Variants of an antibody Fv against a putative archaeal zinc protease

The target is a putative ATP-dependent zinc protease domain-containing protein from Archaea.

Target sequence: MKKRAKVNGKIIVGLTENVGLLSTNGNRKEVMAKIDTGATKSSIDIGLATKLKLGPVIKSKMVKSAHGNKLRPVIEAEILIAGKKMKTEFTLVDRSHMKYTVLVGVSLLKHGFLVNPSKK

Starting Fv, numbered sequentially along each chain: VH: EVQLVQSGAEVKKPGSSVKVSCKASGGSIRDLVISWVRQAPGQGLEWMGGIAPLYDAVNYAQKFQGRVTITADESTSTAYMELSSLRSEDTAVYYCAREEIDLEKDMSYIASWGQGTLVTVSS VL: NFMLTQPHSVSESPGKTVTISCTRSSGNIDDFRMYWYQQRPGSAPTTVIYRDDARASGVPDRFSGSIDSSSNSASLTISGLKTEDEADYYCQSYSEDSTESVFGGGTKLTVL

Predicted complex (target, then binder):
Amino acid sequence: MKKRAKVNGKIIVGLTENVGLLSTNGNRKEVMAKIDTGATKSSIDIGLATKLKLGPVIKSKMVKSAHGNKLRPVIEAEILIAGKKMKTEFTLVDRSHMKYTVLVGVSLLKHGFLVNPSKK
Amino acid sequence: EVQLVQSGAEVKKPGSSVKVSCKASGGSIRDLVISWVRQAPGQGLEWMGGIAPLYDAVNYAQKFQGRVTITADESTSTAYMELSSLRSEDTAVYYCAREEIDLEKDMSYIASWGQGTLVTVSS
Amino acid sequence: NFMLTQPHSVSESPGKTVTISCTRSSGNIDDFRMYWYQQRPGSAPTTVIYRDDARASGVPDRFSGSIDSSSNSASLTISGLKTEDEADYYCQSYSEDSTESVFGGGTKLTVL
Repeated sequence: MKKRAKVNGKIIVGLTENVGLLSTNGNRKEVMAKIDTGATKSSIDIGLATKLKLGPVIKSKMVKSAHGNKLRPVIEAEILIAGKKMKTEFTLVDRSHMKYTVLVGVSLLKHGFLVNPSKK
Repeated sequence: EVQLVQSGAEVKKPGSSVKVSCKASGGSIRDLVISWVRQAPGQGLEWMGGIAPLYDAVNYAQKFQGRVTITADESTSTAYMELSSLRSEDTAVYYCAREEIDLEKDMSYIASWGQGTLVTVSS
Repeated sequence: NFMLTQPHSVSESPGKTVTISCTRSSGNIDDFRMYWYQQRPGSAPTTVIYRDDARASGVPDRFSGSIDSSSNSASLTISGLKTEDEADYYCQSYSEDSTESVFGGGTKLTVL
């Protein structure tokens, strides 16, 4: 039984957290996610999303990059983070070569989380 | 398991377009991530772009932006690459390739390649 | 403006060991994954190594990959060299913003 530290009712998370992704067909995958206070939106690797059949797609978002503008799908998916289950938006990106295939941004963190950079 | 079978060789005139098909058998194209790679005679491999059909998500190499269009038709389980405004330098073998995710290593890799399609651009 | 540089050719005798290098021109190689492909004459490429050092299914364990952070390079090593290993070998990685896949120029391996 693991207790999560709280401050004023908010759950403390580190710079990384083990999260659960729930597919629309009920499959669950645990992955280590980057907690990124420098990112507004959360994102998931498009290959991982394809494998888990995450969705549905709810809109598309134009994202600027060094190589021009890219149109990114935005999905709604369920995430379990630090004991809290929530359904939220994720931008699908190619993160297959990055250390973390899932990134948790500020829009998710605003819902009851505080970031402690010293937490492991 | 999943095999990629490409359309046959084509001879094209400069200024025209070519559309190469890549049919997935043994599985649905919807469940795949497909890349397109070309190889000019005696030259190395050159990535052109890719598609994740489940999300209708497409990414193009900057060199080909504006000339290449990558699509997928889920009903026929076929991906397409169309290259327009052809030049003699576009003479190459064009490959489609299937990406796979190794969930234990949390990364993708190219698991299999189509047989290639020779496109010759000559006047 | 990112490049992967490979030697144009290497050669070695059957039974010996050969190493093919792949040097990344910008960005720390430790932040990006390196991939290796084999292409025999007249054939499509096949994947040999992914994630720097993981062998693809069906690839013999005499093929290995490694990273040297100090030289910003990856290496493909083939021990117990066989005549069937004669092929072109390509490394591959991604641009710094992760939007483009880039191949090295390729290395022709000759088994004498």

All structures and binding effects described here come from computation rather than measurement.

The first candidate carries heavy D31Y, in CDR-H1, and its predicted binding resembles that of the starting design. The aspartate forms a salt bridge with target K53, whereas the tyrosine rests against that lysine. Light E100 also loses contact with target H67. The new packing may compensate for the lost charge pair, but the edit is not kept.

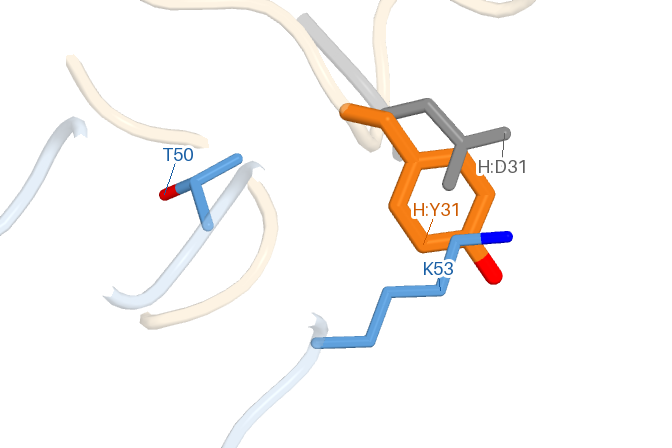
Heavy D31Y beside target T50 and K53, with the old side chain in gray, the new one in orange and target residues in blue. Throughout, dashed lines are the polar contacts of just the one model drawn; some don't hold up in repeat predictions, and the text doesn't count them.

Should heavy D31M be adopted instead, the target is expected to be held more weakly. Methionine cannot form the salt bridge to target K53, and the variant has no reliably modelled binding position. Because tyrosine is tolerated, loss of charge alone does not explain the decline. Heavy D31 stays.

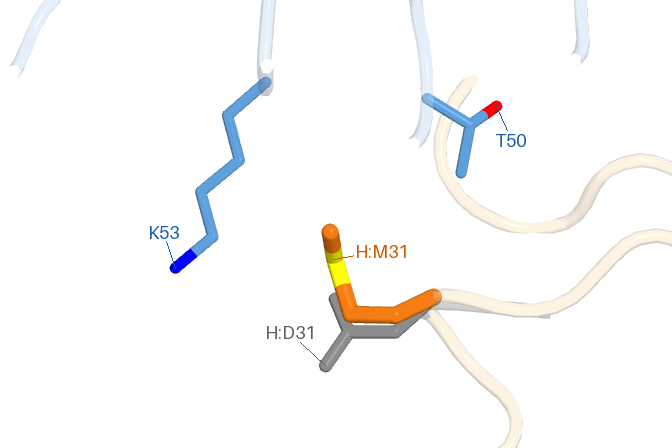
Heavy D31M with target T50 and K53.

Variant light S101K, in CDR-L3, is predicted to behave as an improved binder. The serine has no steady contact with the target, while the longer, positively charged lysine forms a salt bridge with target loop residue D94. This pairing plausibly outweighs any repulsion from heavy E99, which now lies near the same aspartate. The candidate becomes the best design so far.

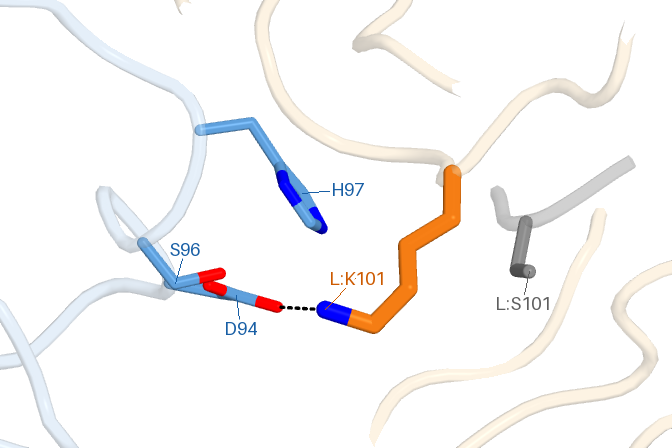
Light S101K with target D94, S96 and H97.

Computed binding after light S98N, also in CDR-L3, is about the same. The serine only grazes target D94, whereas asparagine lies against target H97 and hydrogen-bonds to it. Elsewhere, heavy V33 replaces heavy L54 against target T50, and heavy E99 is no longer close to target D94. These apparently useful changes bring no clear advantage, and the edit is set aside.

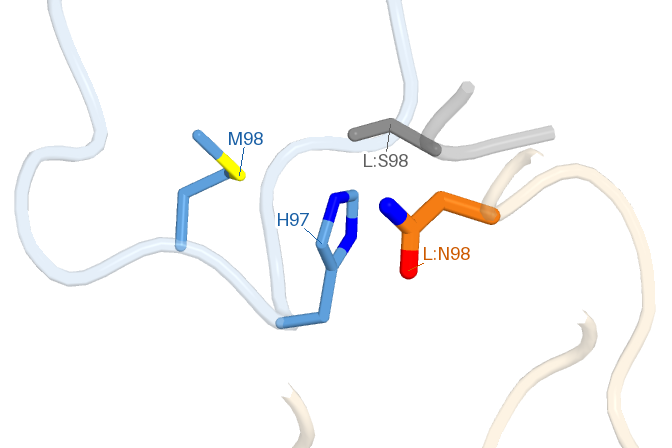
Light S98N with target H97 and M98.

Introducing heavy Y55F into CDR-H2 leaves predicted affinity essentially unchanged. The tyrosine sits in a largely hydrophobic patch of target I46, A49, T50, V57, I75 and L92, and hydrogen-bonds to the backbone of target A49 and L54. Phenylalanine gives up those bonds but preserves the packing and extends it to target L54. The ring therefore seems to matter more than its hydroxyl. Tyrosine is retained.

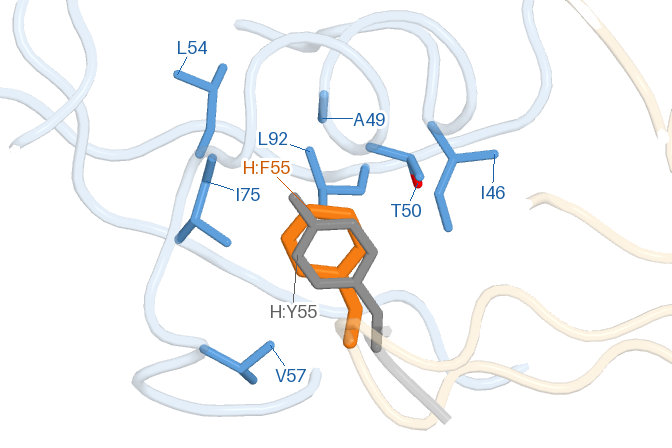
Heavy Y55F among target I46, A49, T50, L54, V57, I75 and L92.

Predicted binding by the heavy Y55T variant falls far behind that of the best design so far. The complex cannot be modelled with confidence, so the threonine's contacts are unknown. Its short, branched side chain probably cannot fill the hydrophobic patch that both aromatic rings occupy. The edit is dropped.

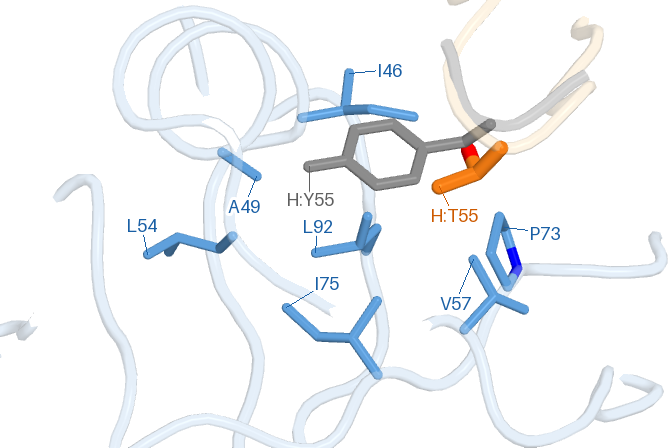
Heavy Y55T laid onto the earlier design's pose, with target I46, A49, L54, V57, P73, I75 and L92.

Should light R33L be adopted in CDR-L1, the modelled hold on the target will be much weaker. The arginine lies along target loop residues H97, M98 and K99, shares a main-chain hydrogen bond with H97 and also bonds to the backbone of K99. No dependable arrangement emerges for the variant. Leucine is shorter and its side chain cannot donate hydrogen bonds, which may account for the loss. Arginine stays.

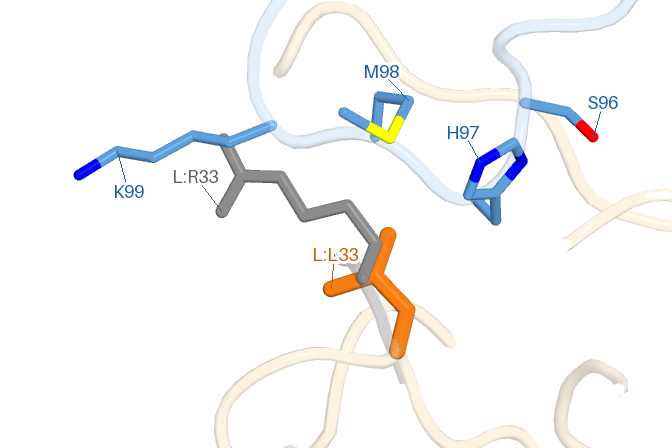
Light R33L with target S96, H97, M98 and K99.

Variant light R33W is predicted to be a severely compromised binder, and its placement on the target is likewise uncertain. With leucine and tryptophan both faring poorly, hydrophobic bulk appears to be no substitute for arginine's flexible reach and polar tip along target H97 to K99. This edit is also discarded.

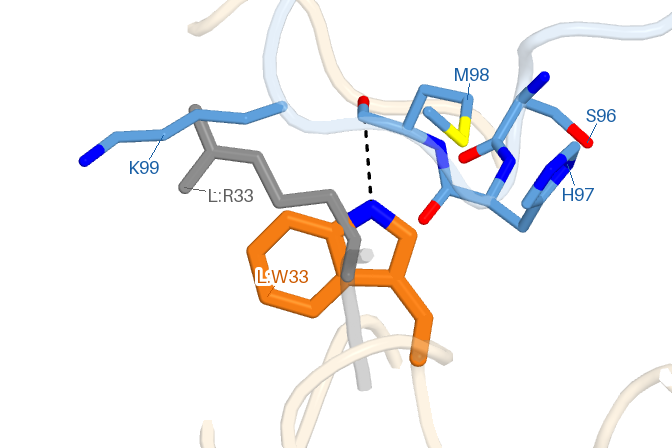
Light R33W with target S96, H97, M98 and K99.

Binding after heavy I101F, in CDR-H3, is predicted to be much stronger. Isoleucine contacts L48 and K51 on the target helix, and phenylalanine keeps these while also reaching target G47 and T101. The broader ring probably covers this surface more fully, since glycine leaves room for a close approach. Elsewhere, heavy V33 takes over from heavy L54 at target T50, heavy Y60 loses its backbone hydrogen bond to target K70, and heavy E99 is no longer near target D94. The edit joins light S101K in the best design so far.

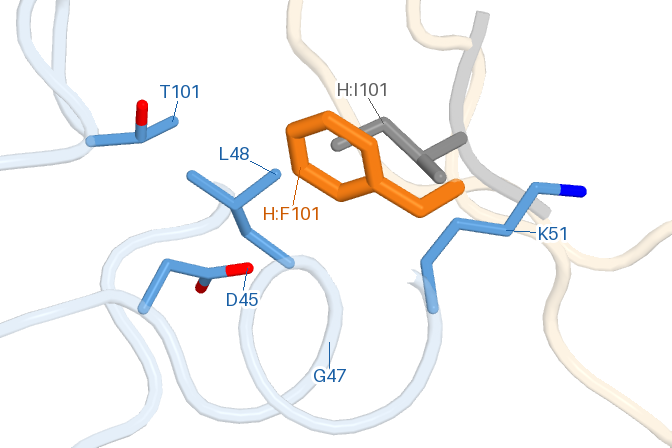
Heavy I101F with target D45, G47, L48, K51 and T101.

Introducing heavy M107V into CDR-H3 keeps computed affinity at about the same level. Methionine has no persistent target contact here, and valine merely brushes target S96. Neither seems to contribute much in this setting, and methionine remains.

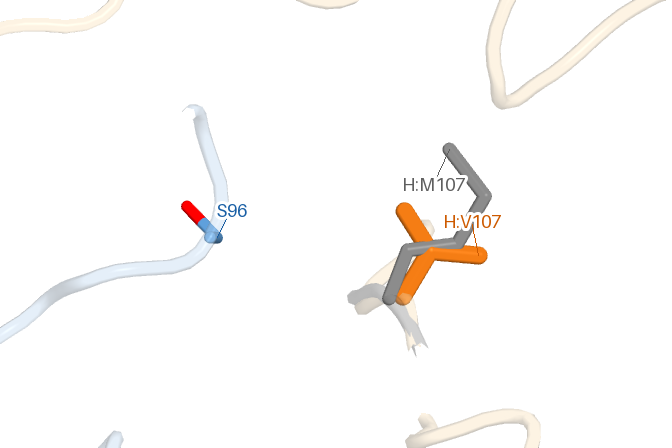
Heavy M107V with target S96.

Predicted binding by the light Y94G variant surpasses that of the best design so far. This CDR-L3 tyrosine hydrogen-bonds to target S96 and leans on target H97, which glycine scarcely reaches. Heavy N59 also loses its hydrogen bond to target K70, and light S98 loses side-chain bonding and packing with target H97. In exchange, heavy M107 meets target S96, heavy S108 hydrogen-bonds to target D45, and light D31 gains a main-chain hydrogen bond with target K99. Glycine's own contacts do not explain the gain, but removing the ring may let neighboring loops settle more favorably. The edit is carried forward.

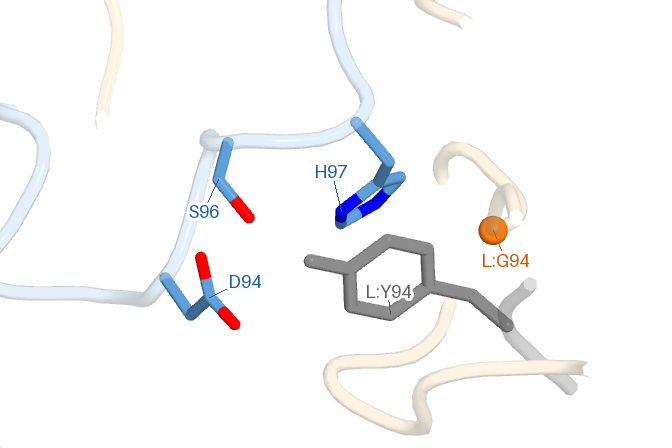
Light Y94G with target D94, S96 and H97.

Should heavy Y55F be adopted in this updated design, the target is expected to be held about as tightly. Phenylalanine again forfeits the hydrogen bonds to the backbone of target A49 and L54 while keeping all the packing, here including target P73. Heavy D106 additionally touches target V31. The result again suggests that the hydroxyl is dispensable, though tyrosine stays.

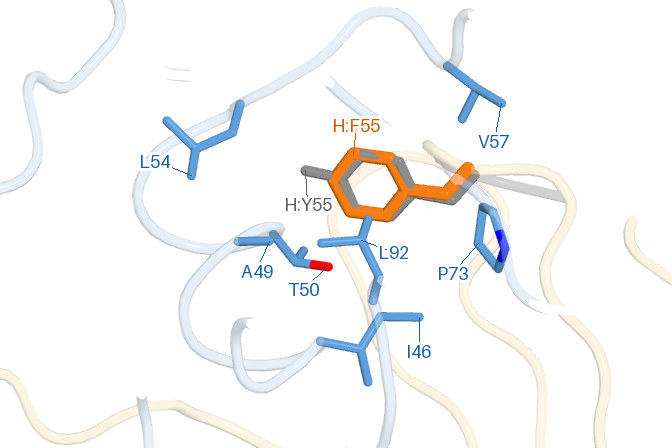
Heavy Y55F among target I46, A49, T50, L54, V57, P73 and L92.

Variant heavy Y55E is computed to be a far poorer binder, with no trustworthy bound geometry. Glutamate removes the ring and would bring a charge among target I46, V57, I75 and L92, where shedding water is likely to be costly. As with threonine, lost aromatic packing is a plausible cause. The edit is rejected.

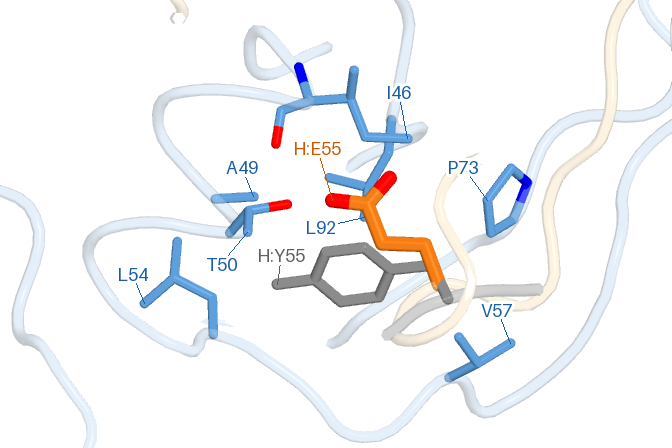
Heavy Y55E laid onto the earlier design's pose, with target I46, A49, T50, L54, V57, P73 and L92.

Modelled binding after heavy L103F, in CDR-H3, is about the same. Both residues lie against target K29 and K51 and hydrogen-bond to K29 through their backbone. Phenylalanine also reaches target L52, while heavy D106 meets target V31 and light S98 meets target H67. Leucine apparently supplies enough packing already, and it is retained.

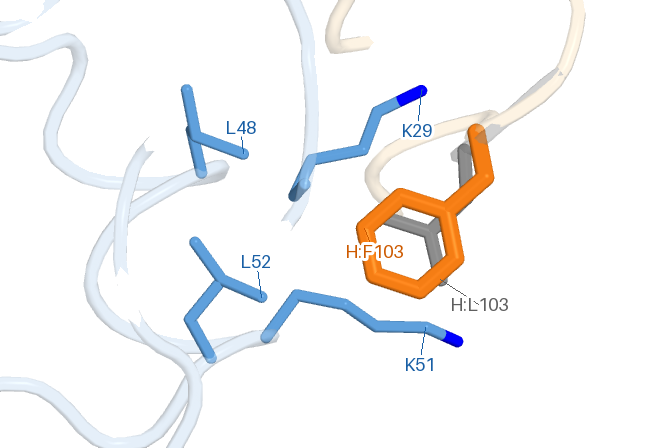
Heavy L103F with target K29, L48, K51 and L52.

Introducing light S95Y into CDR-L3 makes little difference to predicted affinity. The hydrogen bond to target H97 comes from the binder's backbone and survives the edit. Tyrosine adds contact with target H67, and light D97 touches target S65, but light D31 loses its main-chain bond with target K99. These changes may cancel out, and serine stays.

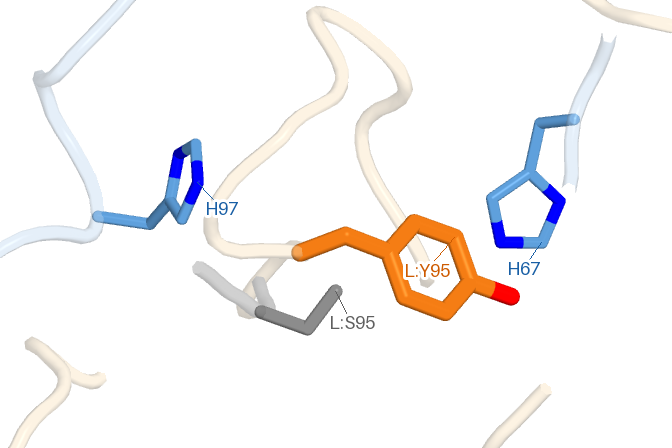
Light S95Y with target H67 and H97.

Predicted binding by the heavy F101Y variant resembles that of the best design so far. Both rings cover target G47, L48, K51 and T101. Tyrosine adds a hydrogen bond to target T101, and heavy D106 gains contact with target V31. The new bond may only repay the cost of taking the hydroxyl out of water. Phenylalanine is kept.

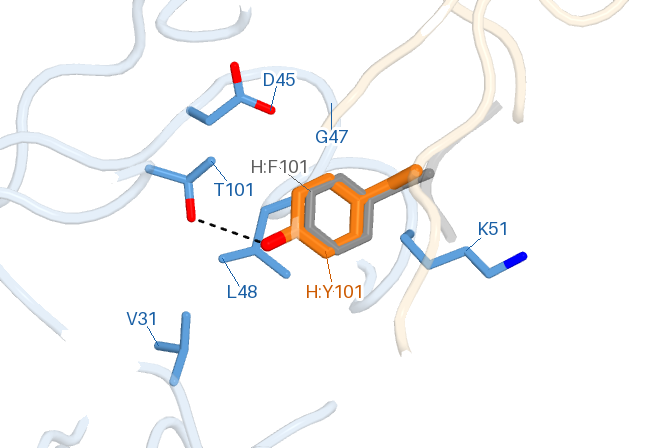
Heavy F101Y with target V31, D45, G47, L48, K51 and T101.

The best design overall combines light S101K, heavy I101F and light Y94G. Its interface is modelled with confidence, and its predicted binding is far better than that of the starting Fv.

Final sequence: VH: EVQLVQSGAEVKKPGSSVKVSCKASGGSIRDLVISWVRQAPGQGLEWMGGIAPLYDAVNYAQKFQGRVTITADESTSTAYMELSSLRSEDTAVYYCAREEFDLEKDMSYIASWGQGTLVTVSS VL: NFMLTQPHSVSESPGKTVTISCTRSSGNIDDFRMYWYQQRPGSAPTTVIYRDDARASGVPDRFSGSIDSSSNSASLTISGLKTEDEADYYCQSGSEDSTEKVFGGGTKLTVL

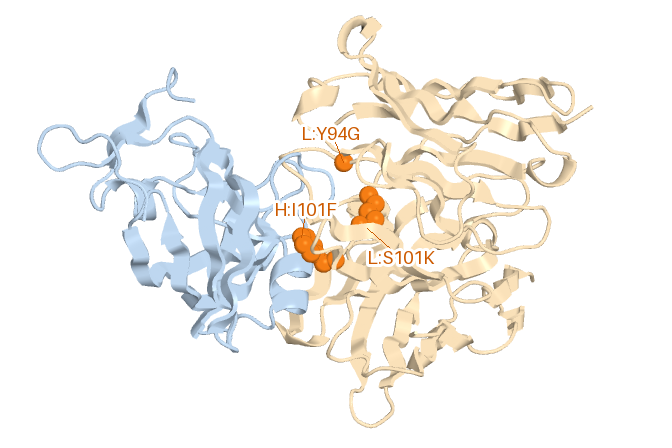
The whole final complex, with the target in pale blue, the binder in pale orange and side chains that differ from the start as orange spheres.

Against this target, the predictions favor an aromatic ring at heavy 55, in the hydrophobic patch around target I46, V57 and L92, and another at heavy 101, over target G47, L48 and K51. Phenylalanine or tyrosine serves at either site. Along the target loop from D94 to K99, they favor arginine at light 33, lysine at light 101 to pair with target D94, and glycine over tyrosine at light 94. Heavy 31 can meet target K53 with aspartate or tyrosine. The choices to avoid are threonine or glutamate at heavy 55, leucine or tryptophan at light 33 and, less severely, methionine at heavy 31. Extra contacts from larger side chains at heavy 103, light 95 and light 98 offer no clear predicted benefit.